Client: The target is a DUF4760 domain-containing protein from Bacillota, or possibly one domain of it: MSLKEKIEIGTSVISMLSIFFGMWFGFYQIKSTLLEQRFSNRLELADDLMSKYISLSEYASKAAFYLVADANDQAKNFKEYSGCVKKHMEELEKIKSKIAAYGSAELVSLFFDSYNDIQLKIQTRRIDFASCRNYFHSMPLIASCIKYDLTGEEVNPSIFYNSFMKELKKLEEAKGMEKFHETMIITNNKLVKKYNLSNKFIWKEVKE

The starting nanobody, numbered sequentially along its chain, is: EVQLVESGGGLVQAGGSLRLSCVASGITLSEYGVAWYRQPPGNERDWVATIVFDSTFYADSVKGRFTVSRDNAKNTLYLQMNSLEPEDTATYYCWDVLSEIWGQGTLVTVSS

Here is the predicted structure of the unmutated complex.
């Protein structure tokens, strides 16, 4: 085989390798760009969904407060209650489809089991205090699940309760509501087990 | 069409009784709250009574005399008014928390 033939074969091999590396590099860039777009879209969803769920939880806390608070001004309490219910329902409608589309299996199951249970009991006229209590008790845990789905961070539900359901916390501090707080912890921890959620979502805070 | 229609008002002697009705059409009365309000002649609307799920709430001026209830099969809110006083003279309205719709009202006149 002549020197010229060896050079031609070597040149052809180098050219083929350059083509394969170029194709490999192009595929890598396309894949990297698609991953960056999905990450950016996920961050926008995370901000929107978390913000809406916090707002929903705050209005639920305020509604519960005004409904069961001191009877000294029931006209004002009903006005505030009705405003909070309307805002809660508006935020709930905004997030239902997003949780269904983007939530983990655990988040979807937890959220929609809670939602469908209370809706069915309303429609069949079987709504009771326990159903309402379970709805409120699931909200901090759902917030923890949303945070985990969107960021991977495991935040204890007590942090969301203490930060964003302040009016309900005021009711617990009033006499006659101590049973509600104890039941919230128990219900939260049962739901963690039921849906096989992170053990870091076990409510560690114990009232005296 | 969504509407609330109040009925059962009229003229009654002090100490008498009336039962008001509010029939909803085009919507189901909200379990999250339905209420009675009243507007005395020349005054603003005052809250009277509310029912939220199975809980009832009353203004102090009517507590013990008035009873709010609902019949879900008839999609109807009721206000039973007993021991009526001249100060109860007003146009009575029903109101639904979610729809925020008012009825046309029914006039109650309590004579001395």

Consultant: All structures and binding outcomes here are computed predictions, not experimental measurements.

Client: What happens with V52L and D54W in the binder's CDR2, together with V97Q in CDR3?

Consultant: The variant is disfavored by the calculation. In the starting design, Val52 rests against the target's Leu67 and Tyr81, Asp54 grazes its Ile127, and Val97 lies on its Phe78, Ser82 and Val85. The variant has no reliable pose, and no single swap can be blamed. The starting design remains the template, the best so far, on which the next variant is built.

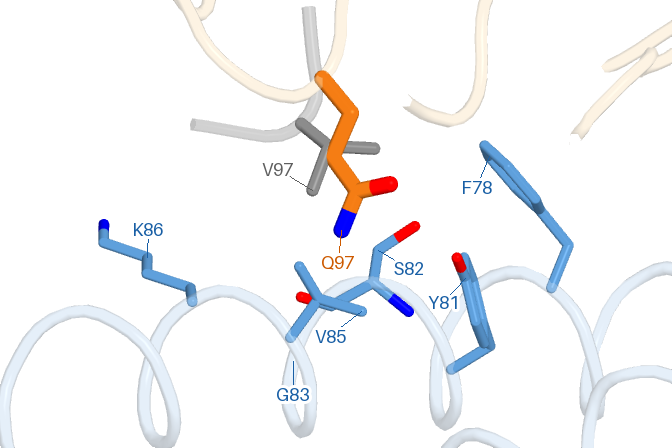
V97Q beside target Phe78, Ser82 and Val85, with the old side chain gray, the new one orange and target residues blue. Throughout, dashed lines are the polar contacts of just the one model drawn; the discussion ignores those that don't recur across predictions.

Client: And F53Y, in CDR2?

Consultant: It is predicted to weaken binding. The binder's Phe53 sits against target Ile127 and Cys132, whereas the tyrosine version cannot be placed with confidence. The added hydroxyl may be hard to accommodate among these nonpolar neighbors.

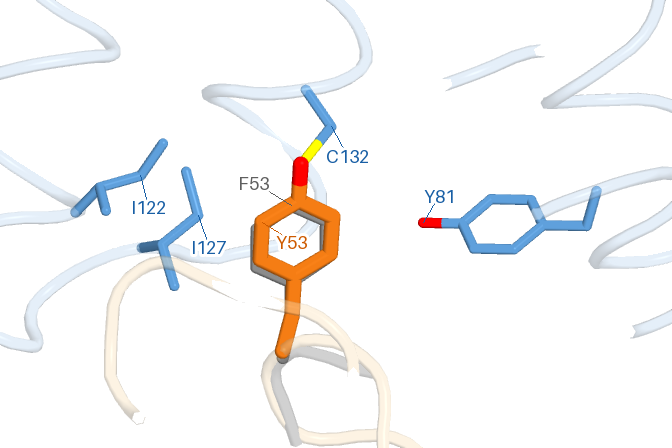
F53Y, laid onto the earlier design's pose, near target Tyr81, Ile127 and Cys132.

Client: How does Y32H fare, in CDR1?

Consultant: This swap is predicted to be damaging. The binder's Tyr32 makes a backbone hydrogen bond with target Tyr81 and leans on Val85, Met89 and Ile122. With histidine the pose is uncertain. A smaller, more polar ring plausibly suits that greasy surface less well.

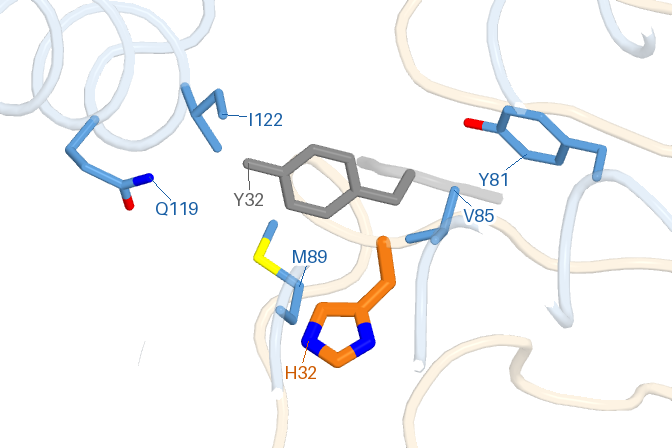
Y32H, laid onto the earlier design's pose, near target Tyr81, Val85, Met89 and Ile122.

Client: What about T50S, in CDR2?

Consultant: The calculation favors it, and it becomes the template. Serine touches target Phe78 just as threonine does, and the binder's Val52 now reaches that ring too. Removing a methyl group may let the ring settle more closely against the binder.

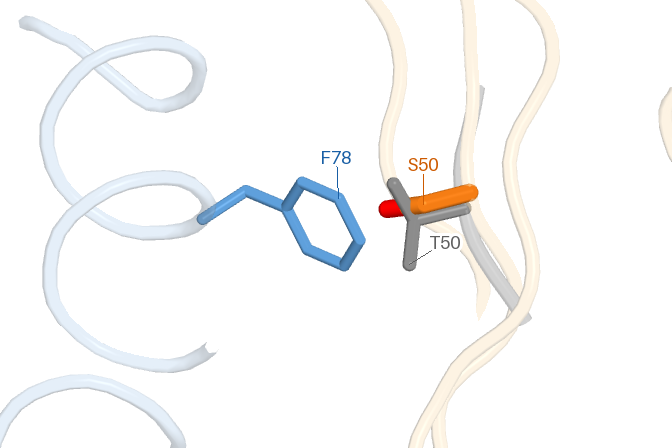
T50S beside target Phe78.

Client: With Ser50 in place, what does V97P do?

Consultant: Binding is predicted to weaken. Proline keeps valine's contacts with target Phe78 and Ser82 but gives up Val85, which the binder's Leu98 picks up. Farther away, the backbone hydrogen bond between binder Tyr58 and target Gln74 disappears. Proline's rigid backbone may alter how CDR3 sits.

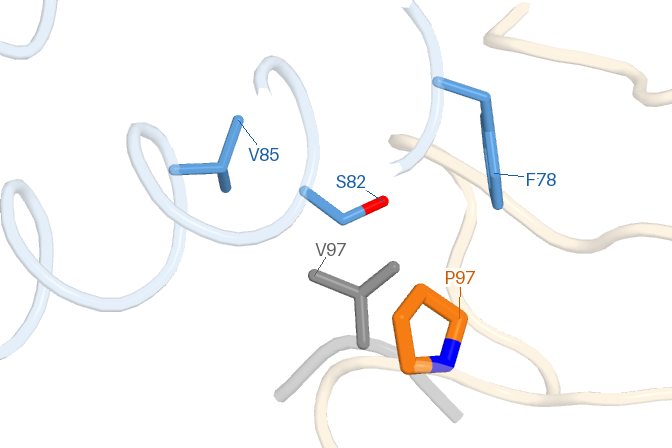
V97P with target Phe78, Ser82 and Val85.

Client: And F53R?

Consultant: That is predicted to be highly damaging. In this template the binder's Phe53 touches target Leu67, Ile127 and Cys132. Arginine keeps Ile127 and reaches Asp128, without a salt bridge, but loses Leu67 and Cys132. New contacts from binder Thr28 and Glu31 to target Arg125 do not compensate. A flexible, charged chain seems a poor substitute for a flat hydrophobic ring.

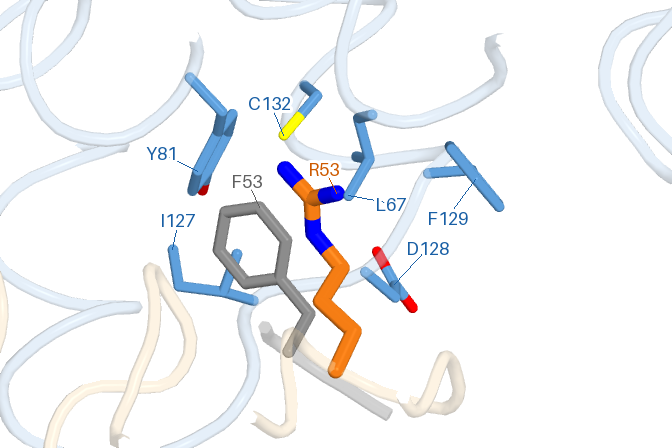
F53R among target Leu67, Ile127, Asp128 and Cys132.

Client: How about S50I and F57L in CDR2, combined with L98K in CDR3?

Consultant: The combination is disfavored by the calculation. Ile50 adds target Ala75 to its Phe78 contact. Leu57 keeps target Gln74 but exchanges Leu67 for Ala71, and Lys98 only brushes target Lys86, where leucine lies on Met89. The pose shifts: binder Trp47 leaves target Gln74 and Phe78, and binder Val52 leaves Leu67. Target Arg125 gains a salt bridge with binder Glu31, but also has the like charge of binder Arg70 nearby. Lost hydrophobic packing may explain the result, though the swaps cannot be judged separately.

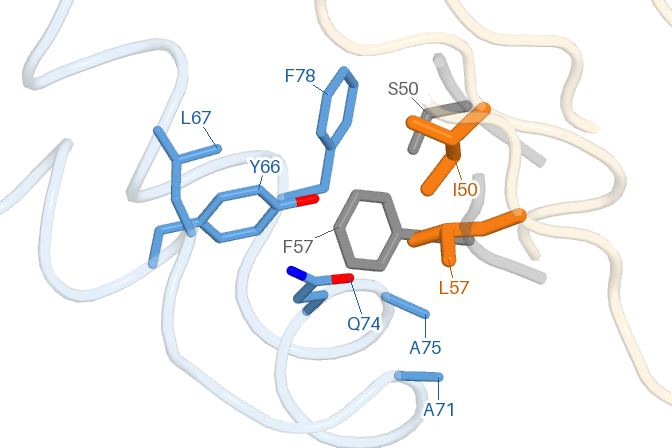
F57L and S50I near target Leu67, Ala71, Gln74, Ala75 and Phe78.

Client: What is the effect of T28A, in CDR1?

Consultant: It is predicted to be tolerated, with essentially no change, so the template keeps Thr28. That threonine only skims target Arg125, and alanine has no consistent contact, so there is apparently little to lose. Binder Asp54 also comes near the like-charged target Asp128, without evident cost.

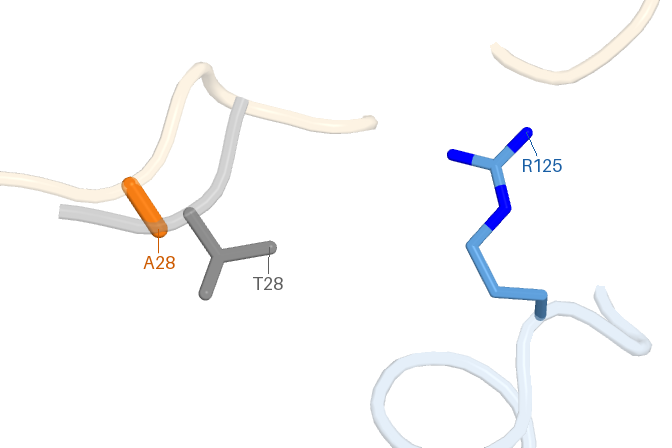
T28A near target Arg125.

Client: And F53V?

Consultant: The calculation disfavors it. Where the binder's phenylalanine spans target Leu67, Ile127 and Cys132, valine just grazes Ile127. It is hydrophobic, but probably too short to fill the space.

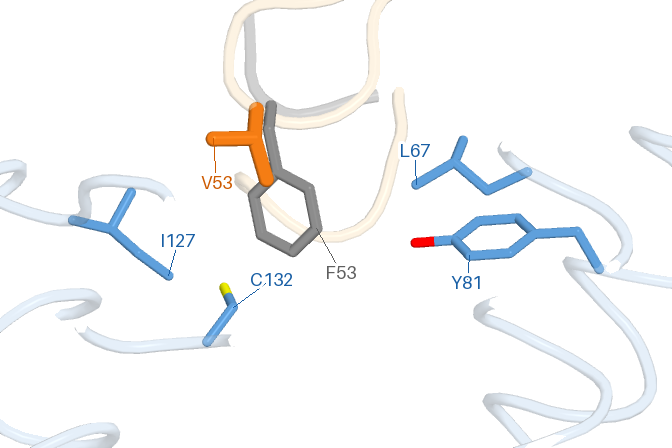
F53V with target Leu67, Ile127 and Cys132.

Client: What does V97S give?

Consultant: It is predicted to weaken binding. The binder's valine covers target Phe78, Ser82 and Val85, while serine makes only glancing contact with Ser82 and Lys86. A small polar side chain likely leaves too much of this helical surface uncovered.

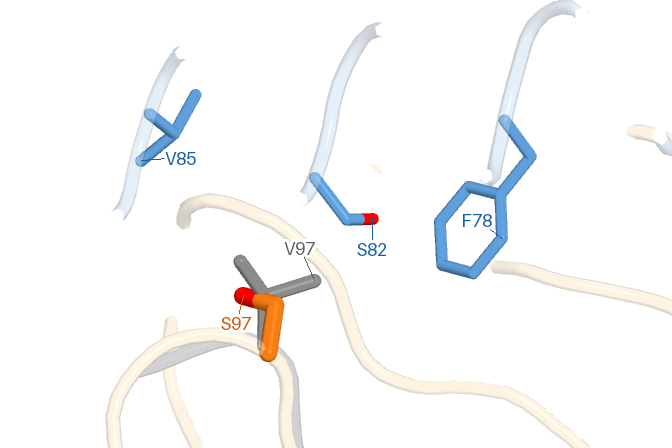
V97S beside target Phe78, Ser82 and Val85.

Client: How does E100F do, in CDR3?

Consultant: The swap is strongly disfavored by the calculation. The binder's Glu100 lies against target Lys86, a natural partner for an acid, and with phenylalanine no dependable pose emerges. An exposed hydrophobic ring may be unwelcome here, but that contact alone does not explain so large an effect.

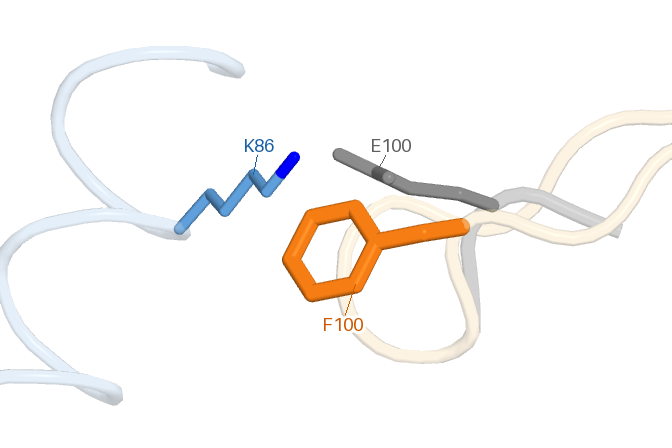
E100F near target Lys86.

Client: And V52N?

Consultant: It is predicted to weaken binding greatly. Asparagine touches the same target residues as valine: Leu67, Phe78 and Tyr81. Binder Asp54 approaches target Asp128, but that also happens harmlessly with T28A. The likelier cause is a polar amide buried among hydrophobic side chains, giving up water without gaining hydrogen bonds to the target.

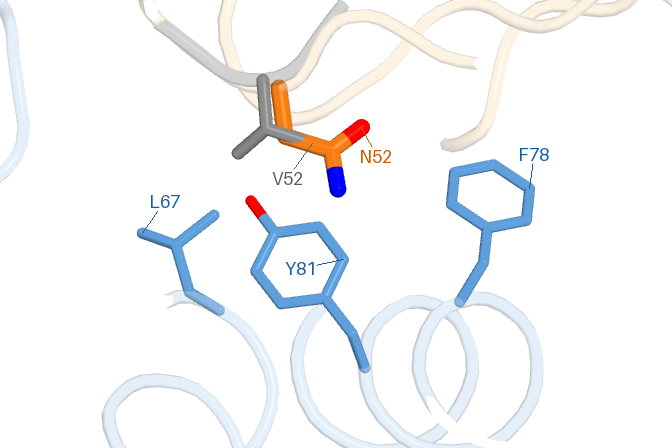
V52N among target Leu67, Phe78 and Tyr81.

Client: What about Y32L?

Consultant: This one is predicted to be advantageous and becomes the template. Leucine retains the backbone hydrogen bond with target Tyr81 and the contact with Ile122, while trading Val85 and Met89 for Ile127. Target Arg125 gains a contact with binder Thr28 and a hydrogen bond from binder Asn75, though binder Arg70 brings a like charge close. Taken with the histidine result, this suggests that position 32 needs hydrophobicity more than a ring.

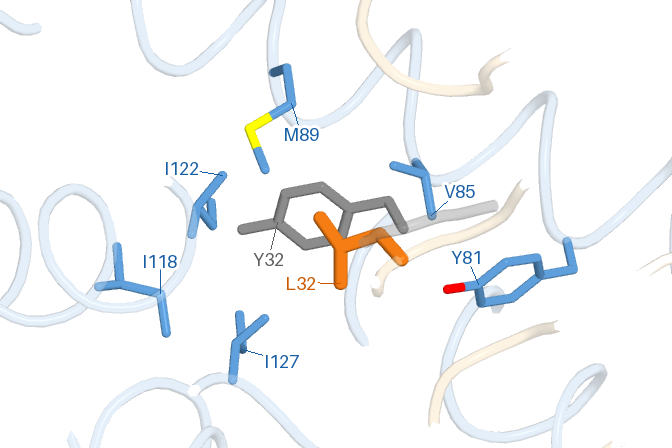
Y32L with target Tyr81, Val85, Met89, Ile122 and Ile127.

Client: On the template with Leu32 and Ser50, what does E100D do?

Consultant: It is predicted to be neutral and is not adopted. Aspartate preserves the contact and salt bridge that glutamate makes with target Lys86 in this template, and avoids the like charge of target Glu90. Binder Trp95 gains target Lys86 and Val97 regains Phe78, while binder Phe53 loses a contact with target Phe129. These small shifts seem to balance out.

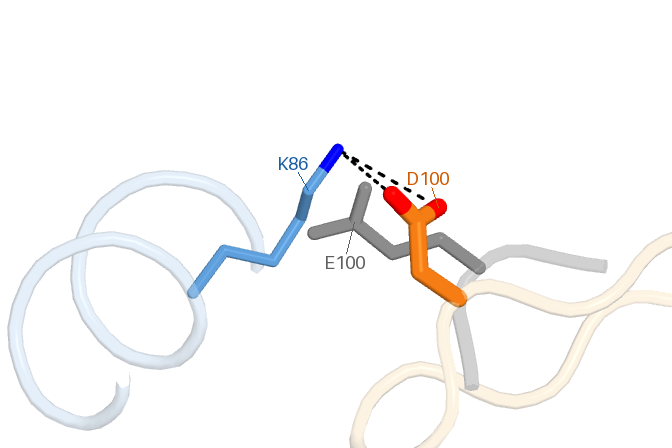
E100D beside target Lys86.

Client: And S55F in CDR2, together with V97Y and E100D?

Consultant: Together they are predicted to strengthen binding, and all three enter the template. Ser55 has no lasting contact, whereas Phe55 lies against target Leu67, Val68 and Phe129. Tyr97 keeps valine's contacts with target Ser82 and Val85 and adds hydrogen bonds to the backbone of Ser82 and Lys86. Asp100 no longer contacts the target, so its salt bridge seems dispensable in this setting.

Elsewhere, binder Phe57 gains target Asn77 and Phe78, binder Ala35 leaves Phe78, and binder Asn72 and Asn75 lose their hydrogen bonds with target Arg125. Since E100D alone is neutral, the new aromatic residues are the likely contributors, but neither is tested by itself.

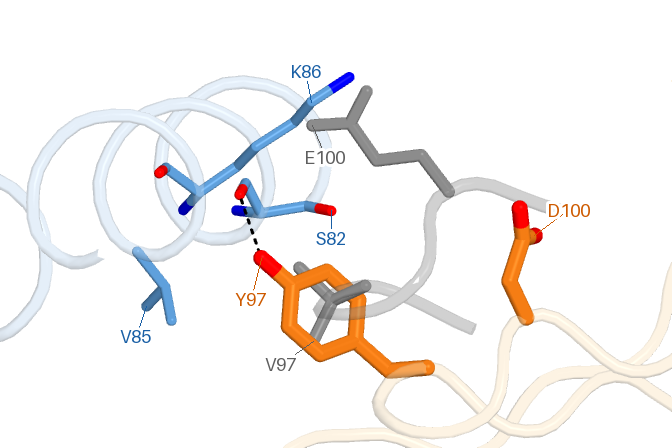
V97Y and E100D near target Ser82, Val85 and Lys86.

Client: What does F53M do on that template?

Consultant: It is predicted to be severely damaging. The binder's Phe53 now touches target Leu67, Ile127, Asp128, Phe129 and Cys132. Methionine holds only Ile127 and Asp128, and a new contact between binder Trp95 and target Phe78 does not make up for it. A slender chain, even a hydrophobic one, apparently cannot cover the same surface as the ring.

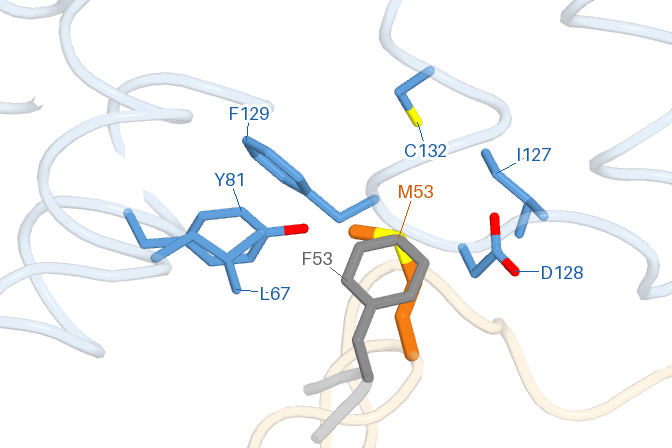
F53M among target Leu67, Ile127, Asp128, Phe129 and Cys132.

Client: Which design comes out best overall?

Consultant: The one carrying Y32L, T50S, S55F, V97Y and E100D. The calculation favors it by a wide margin over the start and models its interface with confidence. Its sequence is: EVQLVESGGGLVQAGGSLRLSCVASGITLSELGVAWYRQPPGNERDWVASIVFDFTFYADSVKGRFTVSRDNAKNTLYLQMNSLEPEDTATYYCWDYLSDIWGQGTLVTVSS

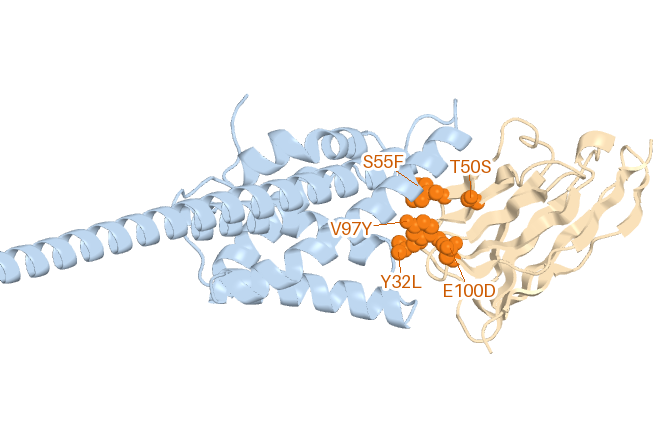
The whole final complex, with the target pale blue, the binder pale orange and the side chains that differ from the start as orange spheres.

Client: So what does this target want from a binder?

Consultant: The predictions favor close hydrophobic packing around the target's Leu67, Phe78, Tyr81, Ile122 and Ile127, much of it supplied by CDR2. On the binder, position 53 prefers phenylalanine to tyrosine, arginine, valine or methionine. Position 52 is well served by nonpolar valine, position 50 by small serine, and position 32 by leucine. Binder Trp47 and Phe57 also rest on target Gln74 and Phe78, and Phe55 extends the packing to target Val68 and Phe129.

Binder position 97 appears to need enough bulk to cover target Ser82 and Val85. Valine serves, and tyrosine, favored as part of a combination, adds hydrogen bonds. Other polar links in the best model include backbone hydrogen bonds from binder Leu32 to target Tyr81 and binder Tyr58 to target Gln74, and a salt bridge from binder Asp96 to target Arg125, though their individual worth is untested.

There is some latitude at binder position 28, and either acid is tolerated at 100. The predictions argue against replacing Phe53, and against asparagine at 52, histidine at 32, proline or serine at 97, and phenylalanine at 100.